Student: What is the target, and where does the binder sit on it?

Tutor: It is a RelE/ParE family toxin from a type II toxin-antitoxin system of Enterobacteriaceae. The binder, a nanobody, is modelled against the toxin's N-terminal strand and neighbouring helices. All structures and outcomes here are computed predictions, unconfirmed by measurement.

Student: The target sequence is: MRIIKLMPKANEDLEGIWYYSYHHFGEPQADRYVEHLSDVLQILSNNNIGTPRSELGEGIFVLPFERHVIYFLQSPGEIIVIRILNQNQDATRHLHWS

The starting nanobody is: EVQLVESGGGLVQPGRSLTLSCAASGFPIGLGISGWYRQAPGKQRELVAAINVGRTEYADSVKGRFTISRDNAKNSIYLQMNSLRPEDTALYYCALSDTVIAESLDVDFDYWGQGTQVTVSS

Folding the sequences together gives this model.
Amino acid sequence: MRIIKLMPKANEDLEGIWYYSYHHFGEPQADRYVEHLSDVLQILSNNNIGTPRSELGEGIFVLPFERHVIYFLQSPGEIIVIRILNQNQDATRHLHWS
Amino acid sequence: EVQLVESGGGLVQPGRSLTLSCAASGFPIGLGISGWYRQAPGKQRELVAAINVGRTEYADSVKGRFTISRDNAKNSIYLQMNSLRPEDTALYYCALSDTVIAESLDVDFDYWGQGTQVTVSS
């Protein structure tokens, strides 16, 4: 089991996702999305299911989730989520610290 | 900038109740681990309660009396304190962590409020 942390920019991504869902679909739907994300992160914590994407930056891994992609770095015992971007977004333009 | 502002503390008699509130700004509380800590004079800060999406954890001394909750729409964290005792007297702090998955919710917390005083006295 690896601990998972979100970098500040990933926290901002999640805030945007939650509030978009809240305003368009209501609080129950926004909360369900976050609950599903938590479940997926729990699975990632216990399994090596991400795909390397070195062309996006050294050590970058990705994991698709719903309409988004989770971008993360990993080391023994720890995963750091750097971004959570919509699958239509240009990852190259949005990854500023990889 | 992340800011946490606690409120709801005060002087109360033993056996009474208080509700503490923590308004967060600059940080979405929805996925992370949130917590309440307390520090009595001359003692180290200790975890009182922590919450994430699927779990709560409580210090043994407050189980059954205190309840942590949060309201994502108001970006706020609450501590309902019932059956208060003189030993609950402390400065109570709200805290947030960037950690979202861990075995224990008593993690390293990244953001802290200034605290709200709770005094339980006859």

Call the best design so far the reference. Its T99, in CDR3, only grazes target I4 and K5. Does T99D push affinity up or down?

Tutor: Far down, by prediction. The mutant has no reliable pose, and such light contacts don't explain so large a loss.

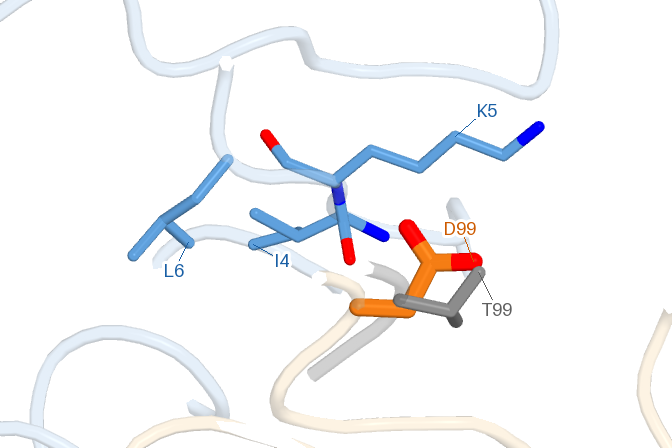
T99D laid onto the reference pose near target I4, K5 and L6, with the old side chain gray, the new one orange and target residues blue. The close-ups each come from a single predicted structure, whose polar contacts are dashed; the description keeps to bonds found in a majority of the models.

Student: Binder G30, in CDR1, just brushes target V34. Summarise the consequence of G30D.

Tutor: Reduced predicted binding, with no dependable placement on the target. A charge may be unwelcome beside this hydrophobic surface.

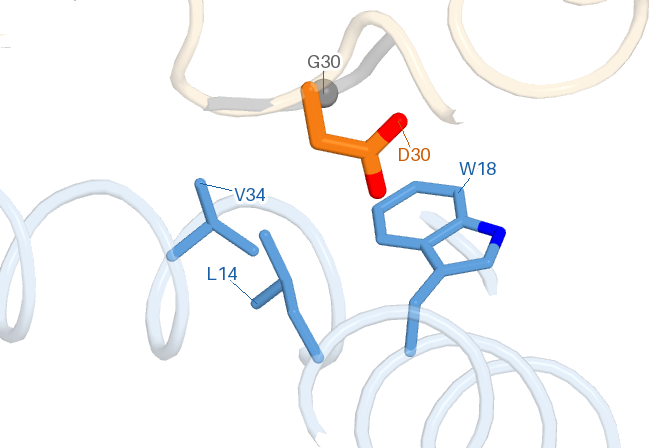
G30D with target L14, W18 and V34.

Student: Binder D98, in CDR3, pairs backbone to backbone with target L6 and hydrogen-bonds to target N11. Does D98Q bind more tightly or more loosely?

Tutor: Neither; it is expected to bind about as well. Glutamine keeps the backbone bond and loses the one to N11, which suggests the latter is dispensable.

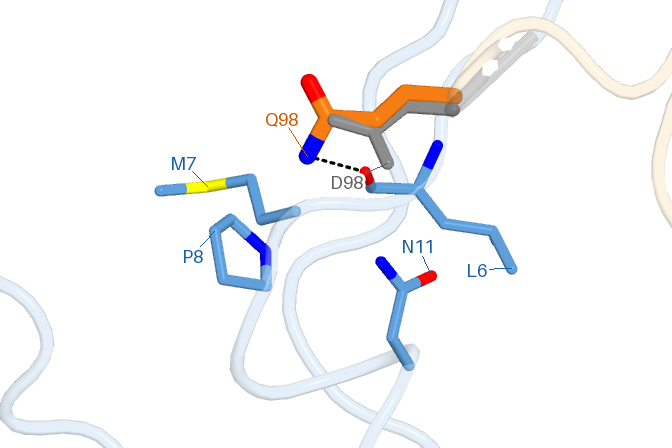
D98Q with target L6, M7, P8 and N11.

Student: Binder I101, in CDR3, shares a backbone hydrogen bond with target I4 and rests against target I4, L41 and Q42. Does I101L improve binding?

Tutor: No, predicted binding declines sharply, and no convincing pose emerges. Leucine is similarly hydrophobic but branches farther from the backbone, so shape probably matters here.

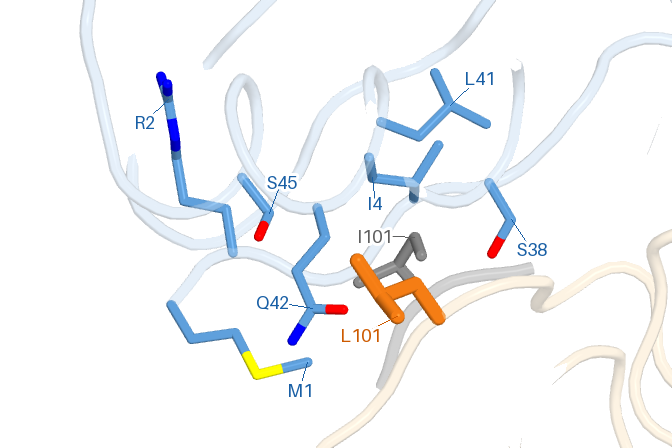
I101L with target I4, L41, Q42 and their neighbours.

Student: Does I101D, replacing that same isoleucine against target I4, L41 and Q42, compromise binding?

Tutor: Yes, severely, according to the prediction. The mutant cannot be placed with confidence. Burying a carboxylate beside hydrophobic side chains would likely cost it its water with little in return.

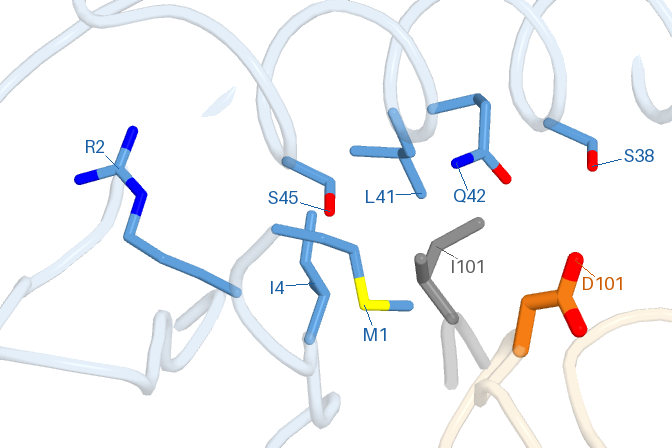
I101D laid onto the reference pose, near target I4, L41 and Q42.

Student: Binder P28, in CDR1, lies against target E15. What's the verdict on P28S?

Tutor: Favorable: much stronger predicted binding, and this mutant becomes the reference. Serine still touches E15, and its backbone now hydrogen-bonds to target N11, while binder D98 loses its own bond to N11. Proline has no amide hydrogen to donate, so supplying one plausibly explains the gain.

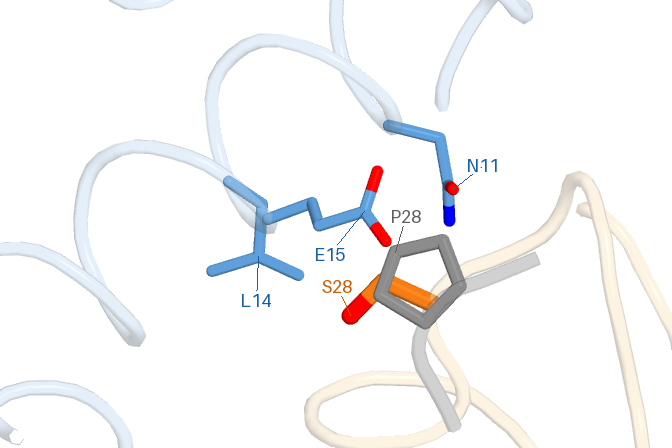
P28S with target N11, L14 and E15.

Student: That leaves binder D98 with only its backbone bond to target L6. Does D98N move affinity up or down?

Tutor: Neither direction, the prediction suggests. Asparagine keeps that bond, and the negative charge seems to matter little.

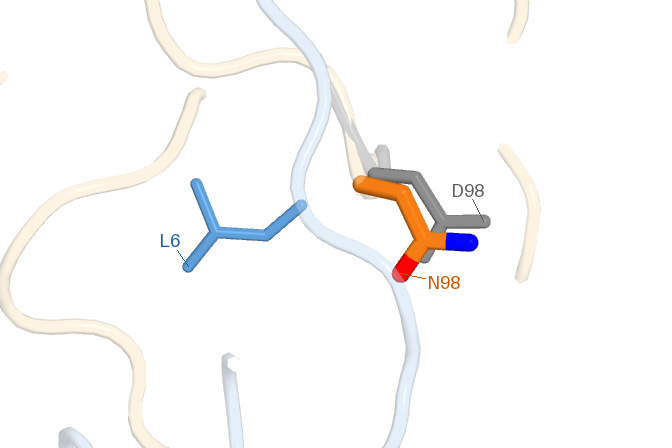
D98N with target L6.

Student: Back at binder I101, which nestles against target I4, L41 and Q42, what is the consequence of I101H?

Tutor: Greatly reduced binding is predicted. Yet histidine keeps those contacts and the backbone bond, and adds hydrogen bonds to target S38 and Q42. The contacts alone don't explain the loss; perhaps the larger, more polar ring fits poorly.

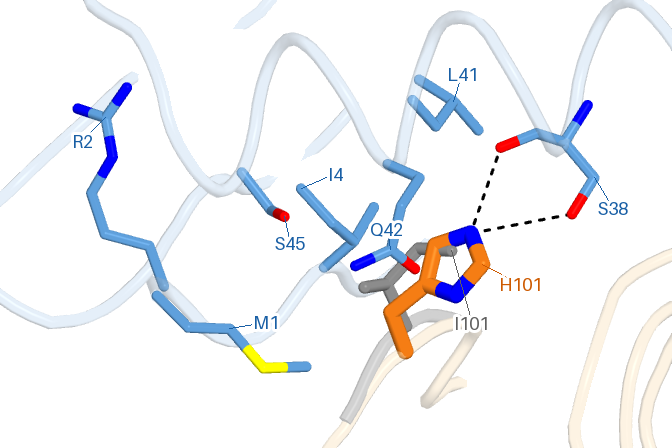
I101H with target I4, S38, L41, Q42 and nearby residues.

Student: Binder E103, in CDR3, leans on target M1. Is E103Y tighter or looser than the reference?

Tutor: Far looser, as modelled, with no trustworthy pose. The lost charge or added bulk could be responsible, but the contact with M1 doesn't settle it.

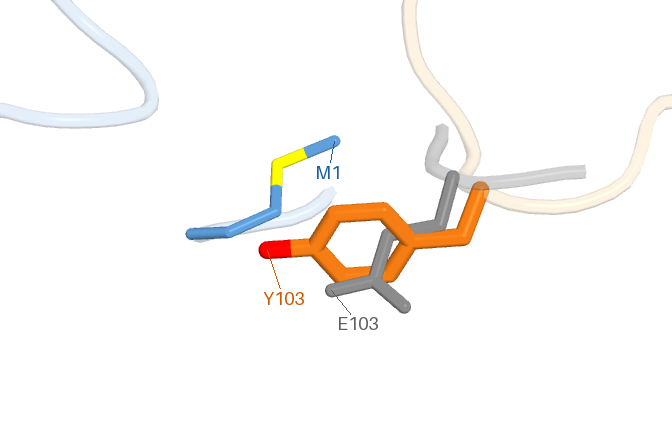
E103Y laid onto the reference pose beside target M1.

Student: Does I101V improve on the binder's isoleucine, with its backbone bond and its packing against target I4, L41 and Q42?

Tutor: No, predicted binding is on a par, so isoleucine stays. Valine preserves all those contacts. Unlike leucine, aspartate and histidine, both branch at the beta carbon, which favors an extended backbone and may suit pairing with the target's strand.

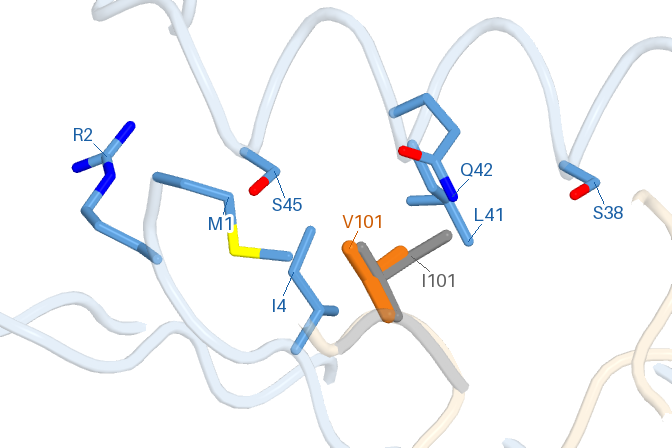
I101V with target I4, L41, Q42 and surrounding residues.

Student: Binder G30 has only that faint contact with target V34. Does G30L compromise binding?

Tutor: No, it's a predicted improvement, and it joins P28S in the reference. Leucine reaches target L14 and W18, while binder D98 gains a contact with target K5. It probably covers a hydrophobic patch that glycine leaves bare and aspartate suits poorly.

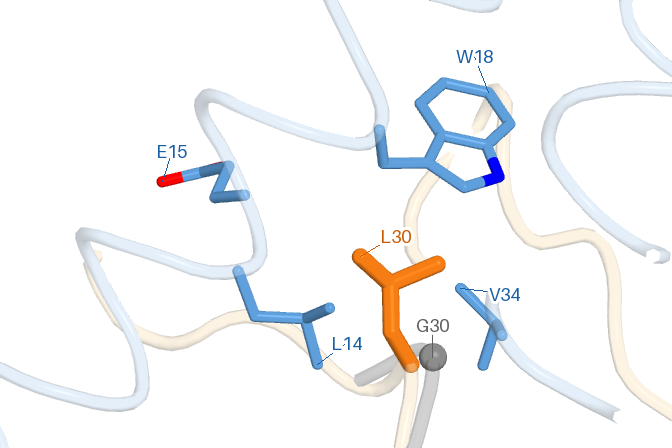
G30L with target L14, E15, W18 and V34.

Student: Next door in CDR1, binder L31 sits among target L6, L14, V34, L37 and S38. What's the verdict on L31I?

Tutor: Indifferent: no real difference in computed binding, so leucine stays. Isoleucine loses touch with L6 but keeps the rest. This pocket appears to tolerate either shape.

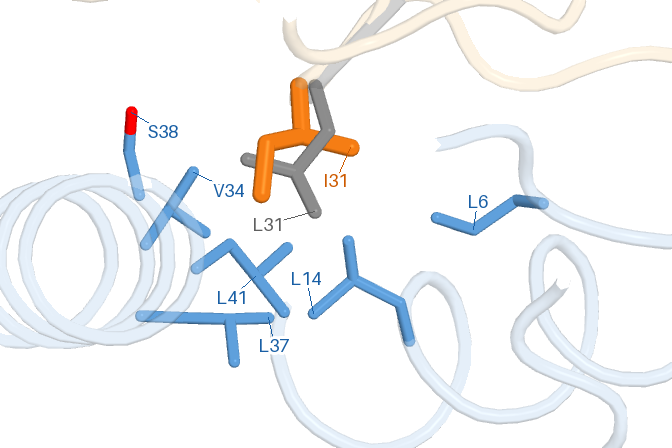
L31I with target L6, L14, V34, L37, S38 and L41.

Student: Binder S28 touches target E15 and bonds through its backbone to target N11. Which way does S28T push affinity?

Tutor: Neither way, by prediction. Threonine keeps both interactions and also presses against N11, while binder L31 loses contact with target L6. That fits the backbone mattering more than the side chain.

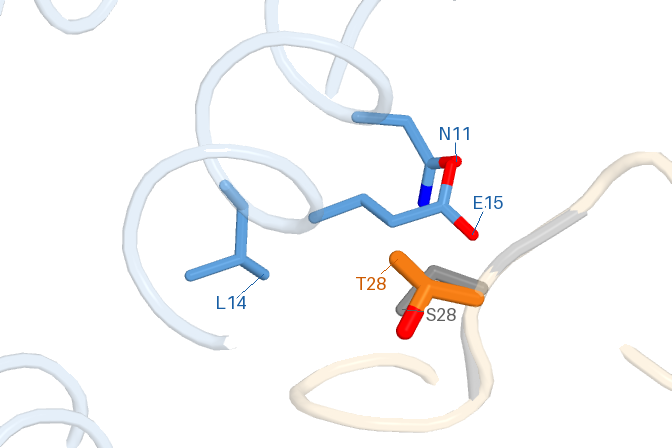
S28T with target N11, L14 and E15.

Student: Summarise the effect of S28Y, which puts a ring where that serine meets target N11 and E15.

Tutor: Essentially unaltered predicted binding, so serine remains. Tyrosine keeps the backbone bond and lies against target N11, E12 and E15. Binder L30 gains contact with E15, while binder F27 loses its contact with N11. The extra bulk seems to bring no net benefit.

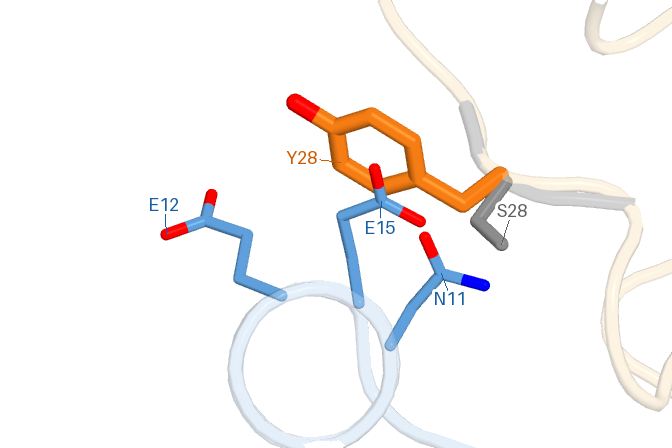
S28Y with target N11, E12 and E15.

Student: Binder D98 now touches target K5 besides pairing with the backbone of target L6. Does D98Y bind more tightly or more loosely?

Tutor: More tightly than the reference, as modelled, and the change is carried forward. Tyrosine keeps the backbone bond and trades K5 for packing against target L6, P8 and N11, though binder F27 loses touch with N11. The ring likely covers surface that aspartate, asparagine and glutamine do not.

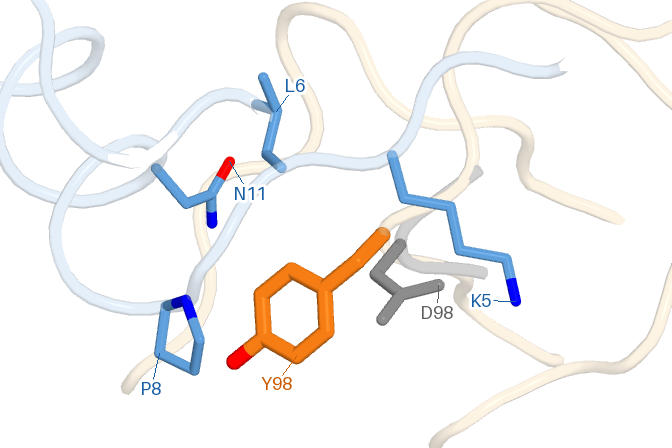
D98Y with target K5, L6, P8 and N11.

Student: Binder S28 still rests on target E15, with its backbone bonded to target N11. Does S28D improve binding?

Tutor: No, predicted binding declines. Aspartate hydrogen-bonds to N11, but the backbone bond is gone, and its charge sits against the negative E15. Elsewhere, binder L31 gains contact with target V34, and binder A73 parts from target Y22. Repulsion and the missing backbone bond are plausible causes.

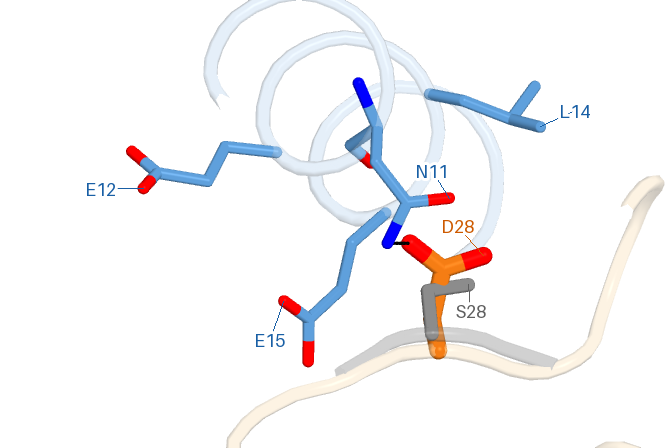
S28D with target N11, E12, L14 and E15.

Student: Which design comes out best overall?

Tutor: P28S/G30L/D98Y, which has a confidently modelled interface and is predicted to bind far better than the start. Its sequence is: EVQLVESGGGLVQPGRSLTLSCAASGFSILLGISGWYRQAPGKQRELVAAINVGRTEYADSVKGRFTISRDNAKNSIYLQMNSLRPEDTALYYCALSYTVIAESLDVDFDYWGQGTQVTVSS

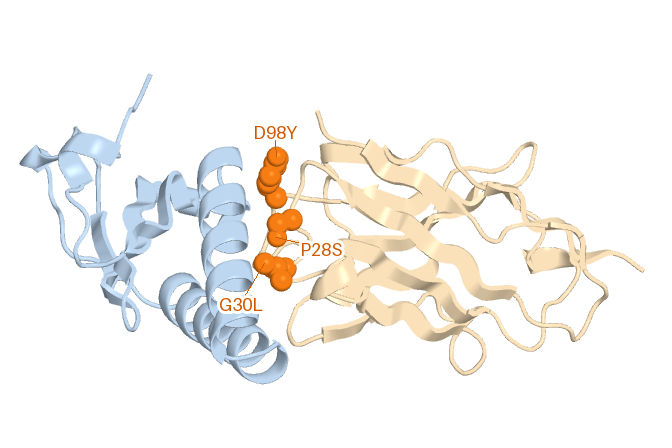
The whole final complex, with the target pale blue, the binder pale orange and the side chains of P28S/G30L/D98Y as orange spheres.

Student: So what does this target want from a binder?

Tutor: The predictions favor a CDR3 that pairs with the target's N-terminal strand, through backbone bonds from binder position 98 to target L6 and from binder positions 100 and 101 to target I4. Tyrosine does best among the residues tried at 98, and 101 calls for a beta-branched hydrophobic side chain, isoleucine or valine.

Against the helices, they favor leucine at binder position 30, covering target L14 and W18, and leucine or isoleucine at binder position 31. Binder position 28 should offer a backbone hydrogen bond to target N11, as serine, threonine and tyrosine all do. Binder V53, N72 and A73 also meet the helices, though no mutant tests them.

In the binder, the predictions argue against proline at 28, aspartate at 28, 30, 99 or 101, leucine or histidine at 101, and tyrosine in place of E103. Overall, they favor backbone hydrogen bonds and well-fitted hydrophobic packing over extra side-chain hydrogen bonds.